The target was a BspA family leucine-rich repeat surface protein from Campylobacterales.

Target sequence: MKNTHKNTTKPHKYTPKTNEDLAKLAQDESIYLGDIDTSAITDMSWLFQGSERKDFSGIETWDTSSVTNMSGMFASAEFFNHPIGSWDTSSVKDMSWMFKDAISFNQPLDSWDVSSAESIVGMFWGATAFSQPLHSWDIRKDASRHSVFVRSGVSEYPKWIEA

Starting minibinder: MLLLILKAPNVTVYAKYEGEKVYAKVIDKDGNVIEEVYEAKAKRLIYKVAHKLLSKYLEGEFEEKVIEQ

Predicted complex (target, then binder):
Amino acid sequence: MKNTHKNTTKPHKYTPKTNEDLAKLAQDESIYLGDIDTSAITDMSWLFQGSERKDFSGIETWDTSSVTNMSGMFASAEFFNHPIGSWDTSSVKDMSWMFKDAISFNQPLDSWDVSSAESIVGMFWGATAFSQPLHSWDIRKDASRHSVFVRSGVSEYPKWIEA
Amino acid sequence: MLLLILKAPNVTVYAKYEGEKVYAKVIDKDGNVIEEVYEAKAKRLIYKVAHKLLSKYLEGEFEEKVIEQ
Repeated sequence: MKNTHKNTTKPHKYTPKTNEDLAKLAQDESIYLGDIDTSAITDMSWLFQGSERKDFSGIETWDTSSVTNMSGMFASAEFFNHPIGSWDTSSVKDMSWMFKDAISFNQPLDSWDVSSAESIVGMFWGATAFSQPLHSWDIRKDASRHSVFVRSGVSEYPKWIEA
Repeated sequence: MLLLILKAPNVTVYAKYEGEKVYAKVIDKDGNVIEEVYEAKAKRLIYKVAHKLLSKYLEGEFEEKVIEQ
């Protein structure tokens, strides 16, 4: 049974419907990310690419249950290091490049459901601080998984990298 | 104009944003174009298009170069 303690007692200030509308809000560093209702969003790809944002507070509360694409989401987001292990990733098909060159990122992700992922190519490429264990991940046999940990902080590759 | 070059040992991806359009191509080691994509949309899409193309062919490491103007 999935335990979701989503705090929905307050209306959100923003209800973007598209990746483009969400990106406008995410690029505005004055906006508290917890004020954004992401429940209608299916595409979070490249959302924080190259972001200089330092405060990602509230992002852990995002409803990701409808998201199918997280490719490049934090690519080159050099200060990003916020816990997101609570996210529902069960619908995500594309996680390629998600943390490419996210040089500060080192948060646990072992609880993520990655069984729908069709690609994790380069997911941690250049993520030099990342060293979390991911041996529990159940990656689809047909999923693309090239260069997942190249130039990362991971020294002992999980067995599924070779499947 | 924005030009993104993703160079791997086996392929090179070139992607250009110009005139509110994204054009990208994958070139093999012999200079043959093996795939092309045209998109009319936002500048930010250049990264999405280019990395999606690279993902199909990437083996190992690559280098990224960004040229503006």

Every structure and binding outcome described here was predicted by computation, not measured.

We began with binder phenylalanine 62 to lysine, in a loop where the ring lay against target Trp97, Lys100 and Trp125. The variant was predicted to associate far less readily than its parent, the best design so far. No reliable binding pose emerged. Lysine probably suited this spot poorly, removing aromatic packing and bringing a positive charge near target Lys100.

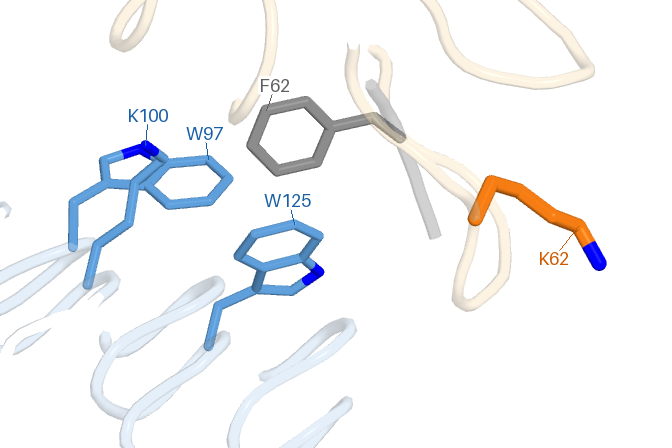
Phenylalanine 62 to lysine, overlaid on the parent's pose, with the old side chain gray, the new one orange and target Trp97, Lys100 and Trp125 blue. The close-ups each come from a single predicted structure, whose polar contacts are dashed; some don't hold up in repeat predictions, and the text doesn't count them.

Next came lysine 41 to proline, at a binder loop position with no steady target contact. This was predicted to be highly detrimental to binding, and the complex could not be modelled with confidence. Contacts did not explain it, though proline may have constrained the loop unfavorably in this parent.

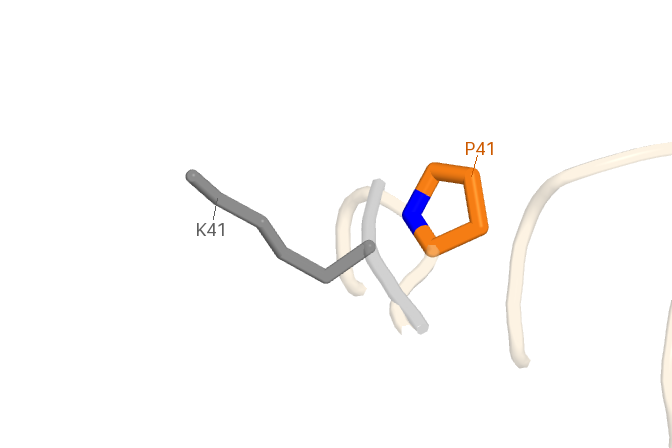
Lysine 41 to proline, with no target residue near enough to draw.

Lysine 48 to glutamate reversed a charge on the binder's helix. The lysine had formed a salt bridge with target Asp43, hydrogen-bonded to Ser45 and packed against Trp46. The replacement enhanced predicted affinity, and this variant became the parent. Glu48 kept only the packing, but salt bridges appeared from binder Arg44 to target Glu20 and from binder Glu63 to target Arg151. Perhaps giving up the local bonds let the binder settle better elsewhere.

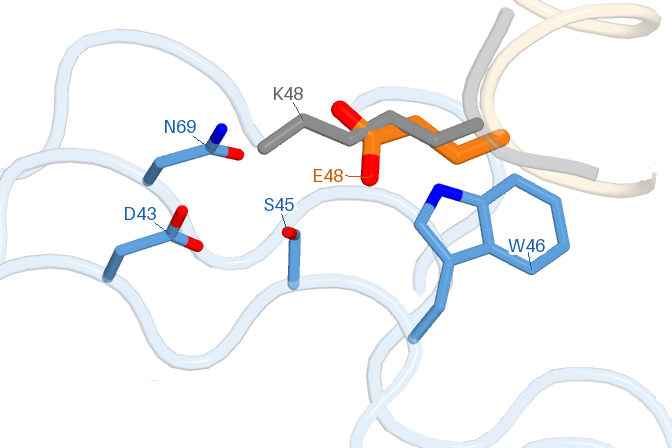
Lysine 48 to glutamate, with target Asp43, Ser45, Trp46 and Asn69.

The next variant combined arginine 44 to tyrosine, tyrosine 47 to lysine, histidine 51 to tyrosine and glutamate 61 to valine. On the target, the arginine had bonded to Asn19, Glu20 and the Trp46 backbone, while the tyrosine lay against Trp46 and Gln49. The histidine touched Trp46, Trp97 and Lys100, and the glutamate met Val150 and paired with Arg151. This was a much weaker predicted binder than the parent, with no dependable pose. Removing salt-bridging charges while disturbing the central packing was a plausible cause.

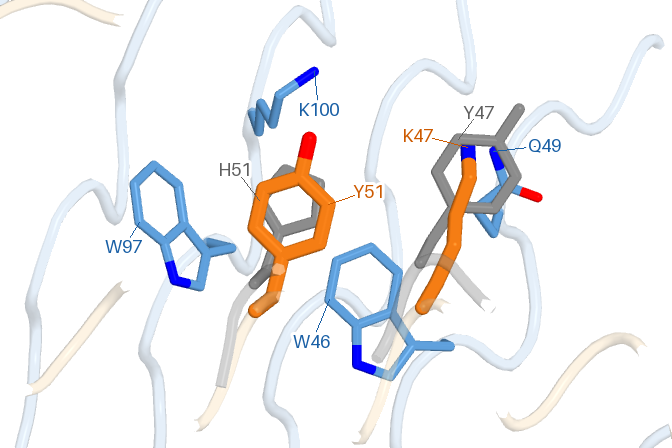
Histidine 51 to tyrosine and tyrosine 47 to lysine, with target Trp46, Gln49, Trp97 and Lys100.

Tyrosine 47 to serine came with glutamate 64 to aspartate. The tyrosine had covered target Trp46 and Gln49, and the glutamate, on a strand, had paired with target Lys100 near the like-charged Asp101. The variant was expected to associate far less readily than the parent. Asp64 kept the salt bridge and added packing on target Trp125, but Ser47 only grazed its partners and binder Arg44 lost its bonds. The missing ring seemed the likelier culprit.

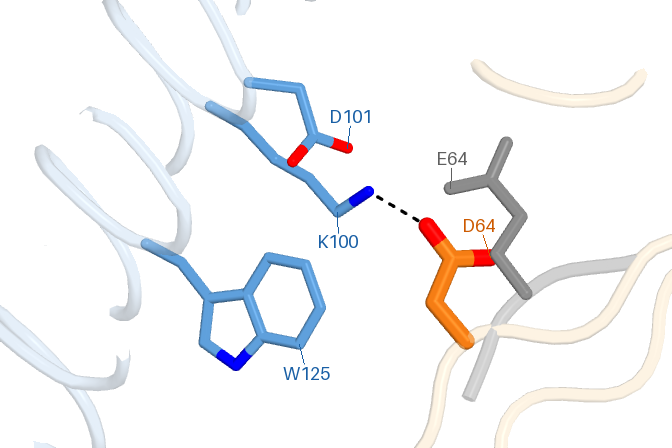
Glutamate 64 to aspartate, with target Lys100, Asp101 and Trp125.

Then came arginine 44 to glutamine, tyrosine 47 to glutamate, leucine 54 to arginine and glutamate 64 to arginine. The old side chains had engaged the target around Glu20, Trp46, Trp97 and Lys100, respectively. Together the replacements were predicted to harm binding severely, and no trustworthy pose was found. Charges probably made poor substitutes for tryptophan packing, and Arg64 could have repelled target Lys100.

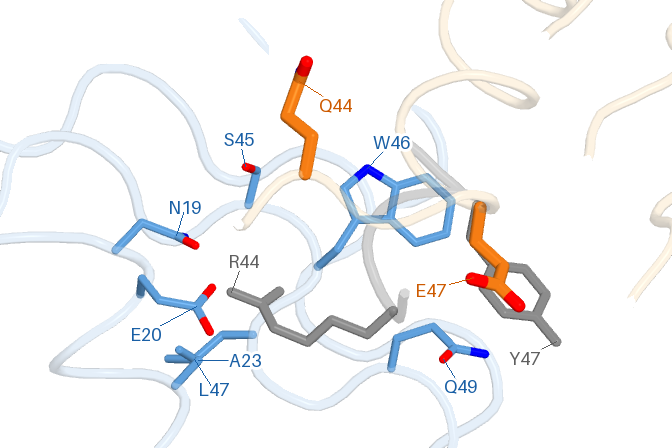
Arginine 44 to glutamine and tyrosine 47 to glutamate, overlaid on the parent's pose, with target Asn19, Glu20, Ala23, Ser45, Trp46, Leu47 and Gln49.

Another variant carried tyrosine 47 to tryptophan, histidine 51 to valine, glutamate 63 to tyrosine and glutamate 64 to aspartate. The two rings had shared target Trp46, and the glutamates had paired with target Arg151 and Lys100. Predicted affinity fell sharply, leaving the binder's placement uncertain. Enlarging one ring while removing its neighbor may have spoiled the fit, though no replacement was isolated.

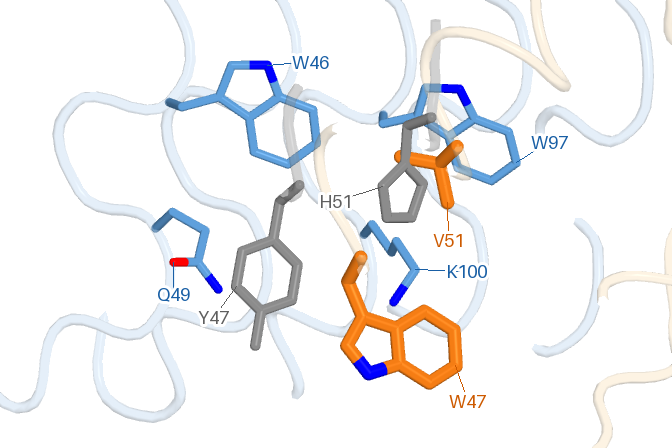
Histidine 51 to valine and tyrosine 47 to tryptophan, with target Trp46, Gln49, Trp97 and Lys100.

Leucine 58 to tyrosine was paired with glutamate 63 to leucine. The leucine, in a loop, had rested on target Trp97, and the glutamate had formed a salt bridge with target Arg151. The variant was modelled as a far weaker binder than the parent and had no reliable pose. Crowding by the tyrosine, loss of the charge, or both could have been responsible.

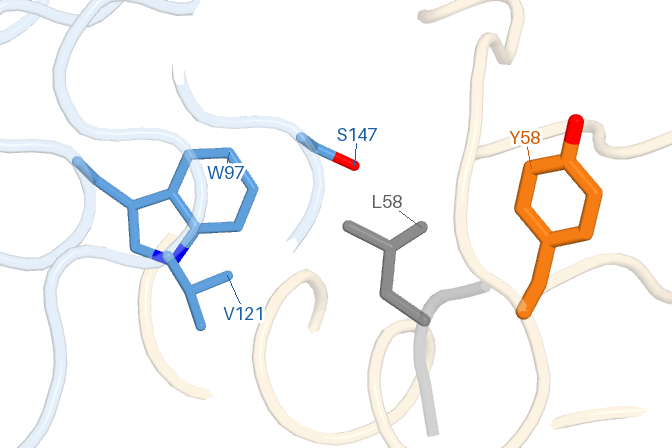
Leucine 58 to tyrosine, with target Trp97, Val121 and Ser147.

Alanine 42 to serine and leucine 45 to arginine lay around the start of the binder's helix, where the old residues only brushed target Glu20 and Trp46, respectively. This variant was predicted to associate more readily and became the parent. Ser42 hydrogen-bonded to target Glu20, and binder Arg44 gained a bond to the backbone of target Ser45. Arg45 made no steady contact. A hydroxyl and a positive charge plausibly suited this acidic neighborhood, although their contributions could not be separated.

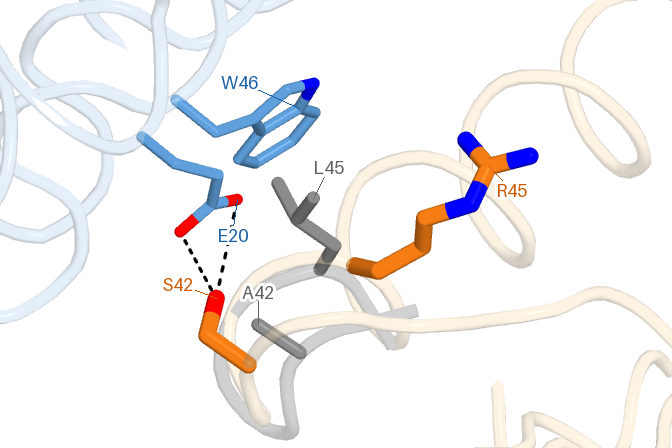
Alanine 42 to serine and leucine 45 to arginine, with target Glu20 and Trp46.

Tyrosine 47 to glutamine came with glutamate 61 to alanine. The tyrosine had packed on target Trp46 and Gln49, and the loop glutamate had engaged target Val150 and Arg151. The pair was predicted to be very detrimental. Gln47 scarcely reached its partners, Ala61 merely grazed target Ser147, and binder Ser42 and Arg44 both released target Glu20. The interface had apparently loosened at both ends.

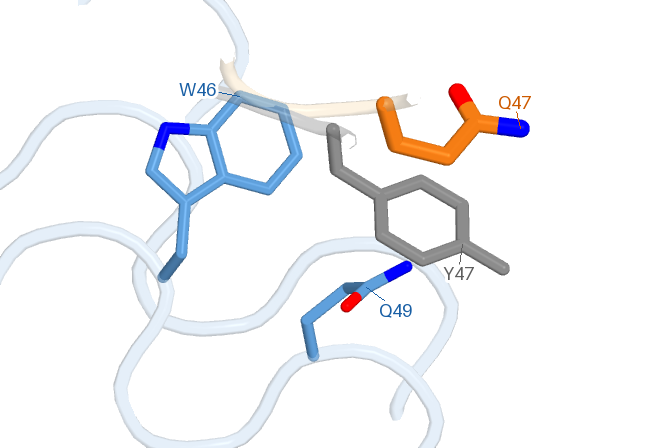
Tyrosine 47 to glutamine, with target Trp46 and Gln49.

Tyrosine 47 to glutamine was also tried with histidine 51 to glutamine. One helical turn apart, these rings had together covered target Trp46, Gln49, Trp97 and Lys100. The replacements greatly reduced predicted affinity, and no convincing pose remained. Flexible amides probably could not reproduce the rings' flat packing surfaces.

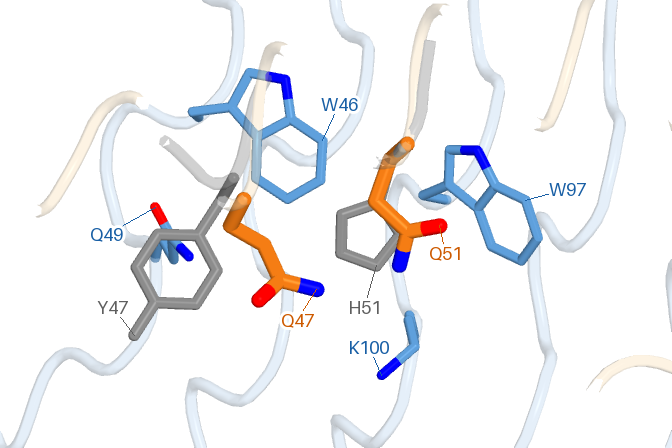
Histidine 51 and tyrosine 47 each to glutamine, with target Trp46, Gln49, Trp97 and Lys100.

The following variant combined glutamate 18 to isoleucine, glycine 19 to aspartate, isoleucine 34 to lysine and lysine 41 to proline. The first three sat in the binder's strands and a loop without steady target contacts, while Lys41 now packed against target Glu20. The result was a stronger predicted binder, and it became the parent. Pro41 kept that packing, the other three still made no steady contact, and binder Arg45 now bonded to target Asn19 and Glu20. Proline alone had been harmful in the starting design, so its effect probably depended on the surrounding sequence, and it could not be credited with this gain.

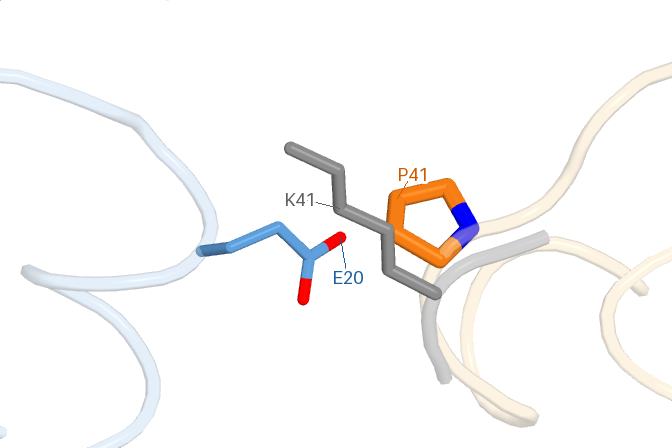
Lysine 41 to proline, with target Glu20.

Next were glutamate 48 to aspartate, histidine 51 to glutamine, glutamate 61 to glutamine and phenylalanine 62 to tyrosine. The helix pair had packed around target Trp46 and Trp97, and the loop pair had reached target Arg151 and Trp125, among others. The variant was predicted to associate much less readily than the parent, with no secure pose. Modest changes may have added up, since these removed both a ring and a salt-bridging charge.

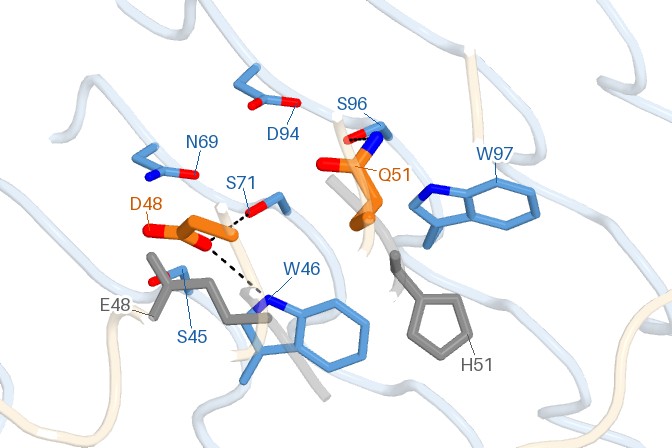
Histidine 51 to glutamine and glutamate 48 to aspartate, with target Ser45, Trp46, Asn69, Ser71, Asp94, Ser96 and Trp97.

Arginine 44 to tyrosine and arginine 45 to leucine changed the two helix residues that each bonded to target Asn19 and Glu20. This was predicted to be strongly detrimental. Tyr44 packed on target Gln49, Leu45 had no steady partner, and binder Pro41 and Ser42 lost target Glu20. Uncharged side chains apparently could not sustain this polar network.

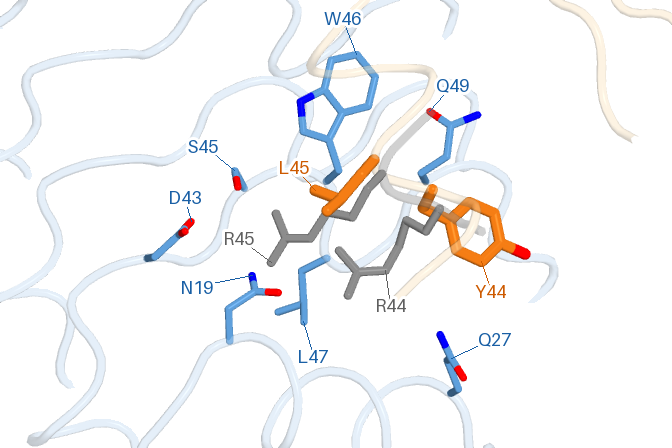
Arginine 44 to tyrosine and arginine 45 to leucine, with target Asn19, Gln27, Asp43, Ser45, Trp46, Leu47 and Gln49.

We then examined arginine 44 to glutamine, tyrosine 47 to phenylalanine, leucine 54 to isoleucine and glutamate 61 to glutamine. The originals had engaged the target around Glu20, Trp46, Trp97 and Arg151, respectively. Computed affinity dropped steeply. Phe47 preserved the tyrosine's packing, but Ile54 no longer held target Trp97, and both glutamines forfeited salt bridges. Those losses likely outweighed a new bridge from binder Arg45 to target Asp43.

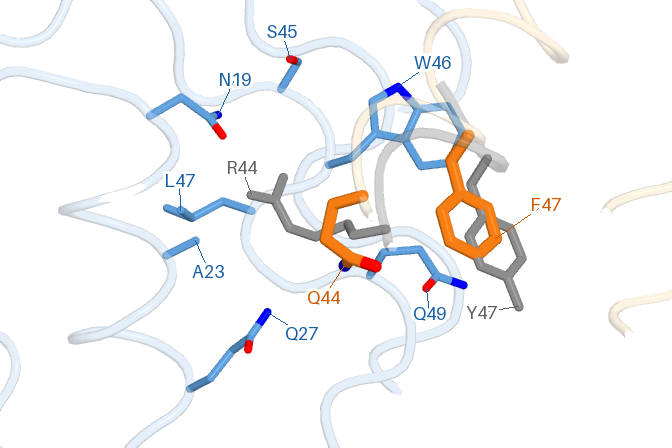
Arginine 44 to glutamine and tyrosine 47 to phenylalanine, with target Asn19, Ala23, Gln27, Ser45, Trp46, Leu47 and Gln49.

Glycine 60 to glutamine altered a binder loop residue whose backbone hydrogen-bonded to target Ser147. The variant was a far weaker predicted binder than the parent. Gln60 lost the bond and barely reached the serine. Glycine probably allowed a backbone shape or a close approach that glutamine could not.

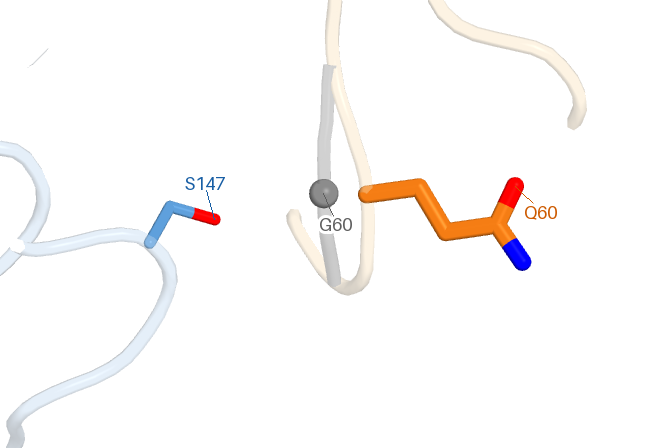
Glycine 60 to glutamine, with target Ser147.

The best design therefore carried Ile18, Asp19, Lys34, Pro41, Ser42, Arg45 and Glu48. It was predicted to bind far better than the starting design, with a confidently modelled interface.

Final sequence: MLLLILKAPNVTVYAKYIDEKVYAKVIDKDGNVKEEVYEAPSKRRIYEVAHKLLSKYLEGEFEEKVIEQ

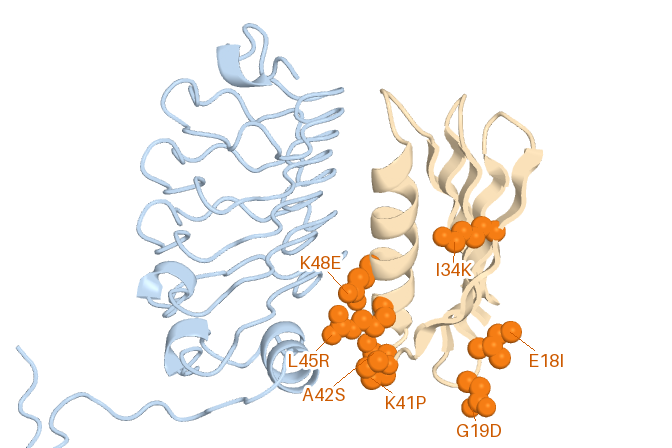
The final complex, with the target pale blue, the binder pale orange and side chains that differ from the start as orange spheres.

Overall, the predictions favored packing against the target's tryptophans, flanked by complementary charges. Binder Tyr47 and His51 supplied rings against target Trp46. Binder His51, Leu54, Leu58 and Phe62 surrounded target Trp97, with Ser55 adding a hydrogen bond. On one flank, target Asn19 and Glu20 were best met by a serine at binder position 42 and arginines at 44 and 45. On the other, binder Glu61 and Glu64 paired with target Arg151 and Lys100. Glutamate was preferred to lysine at binder position 48.

The clearest things to avoid were lysine at binder position 62 and glutamine in place of Gly60, each tested alone, while proline at 41 seemed to depend on context. The predictions also disfavored removing the rings at 47 and 51 or the flanking charges, though that evidence came only from combined replacements.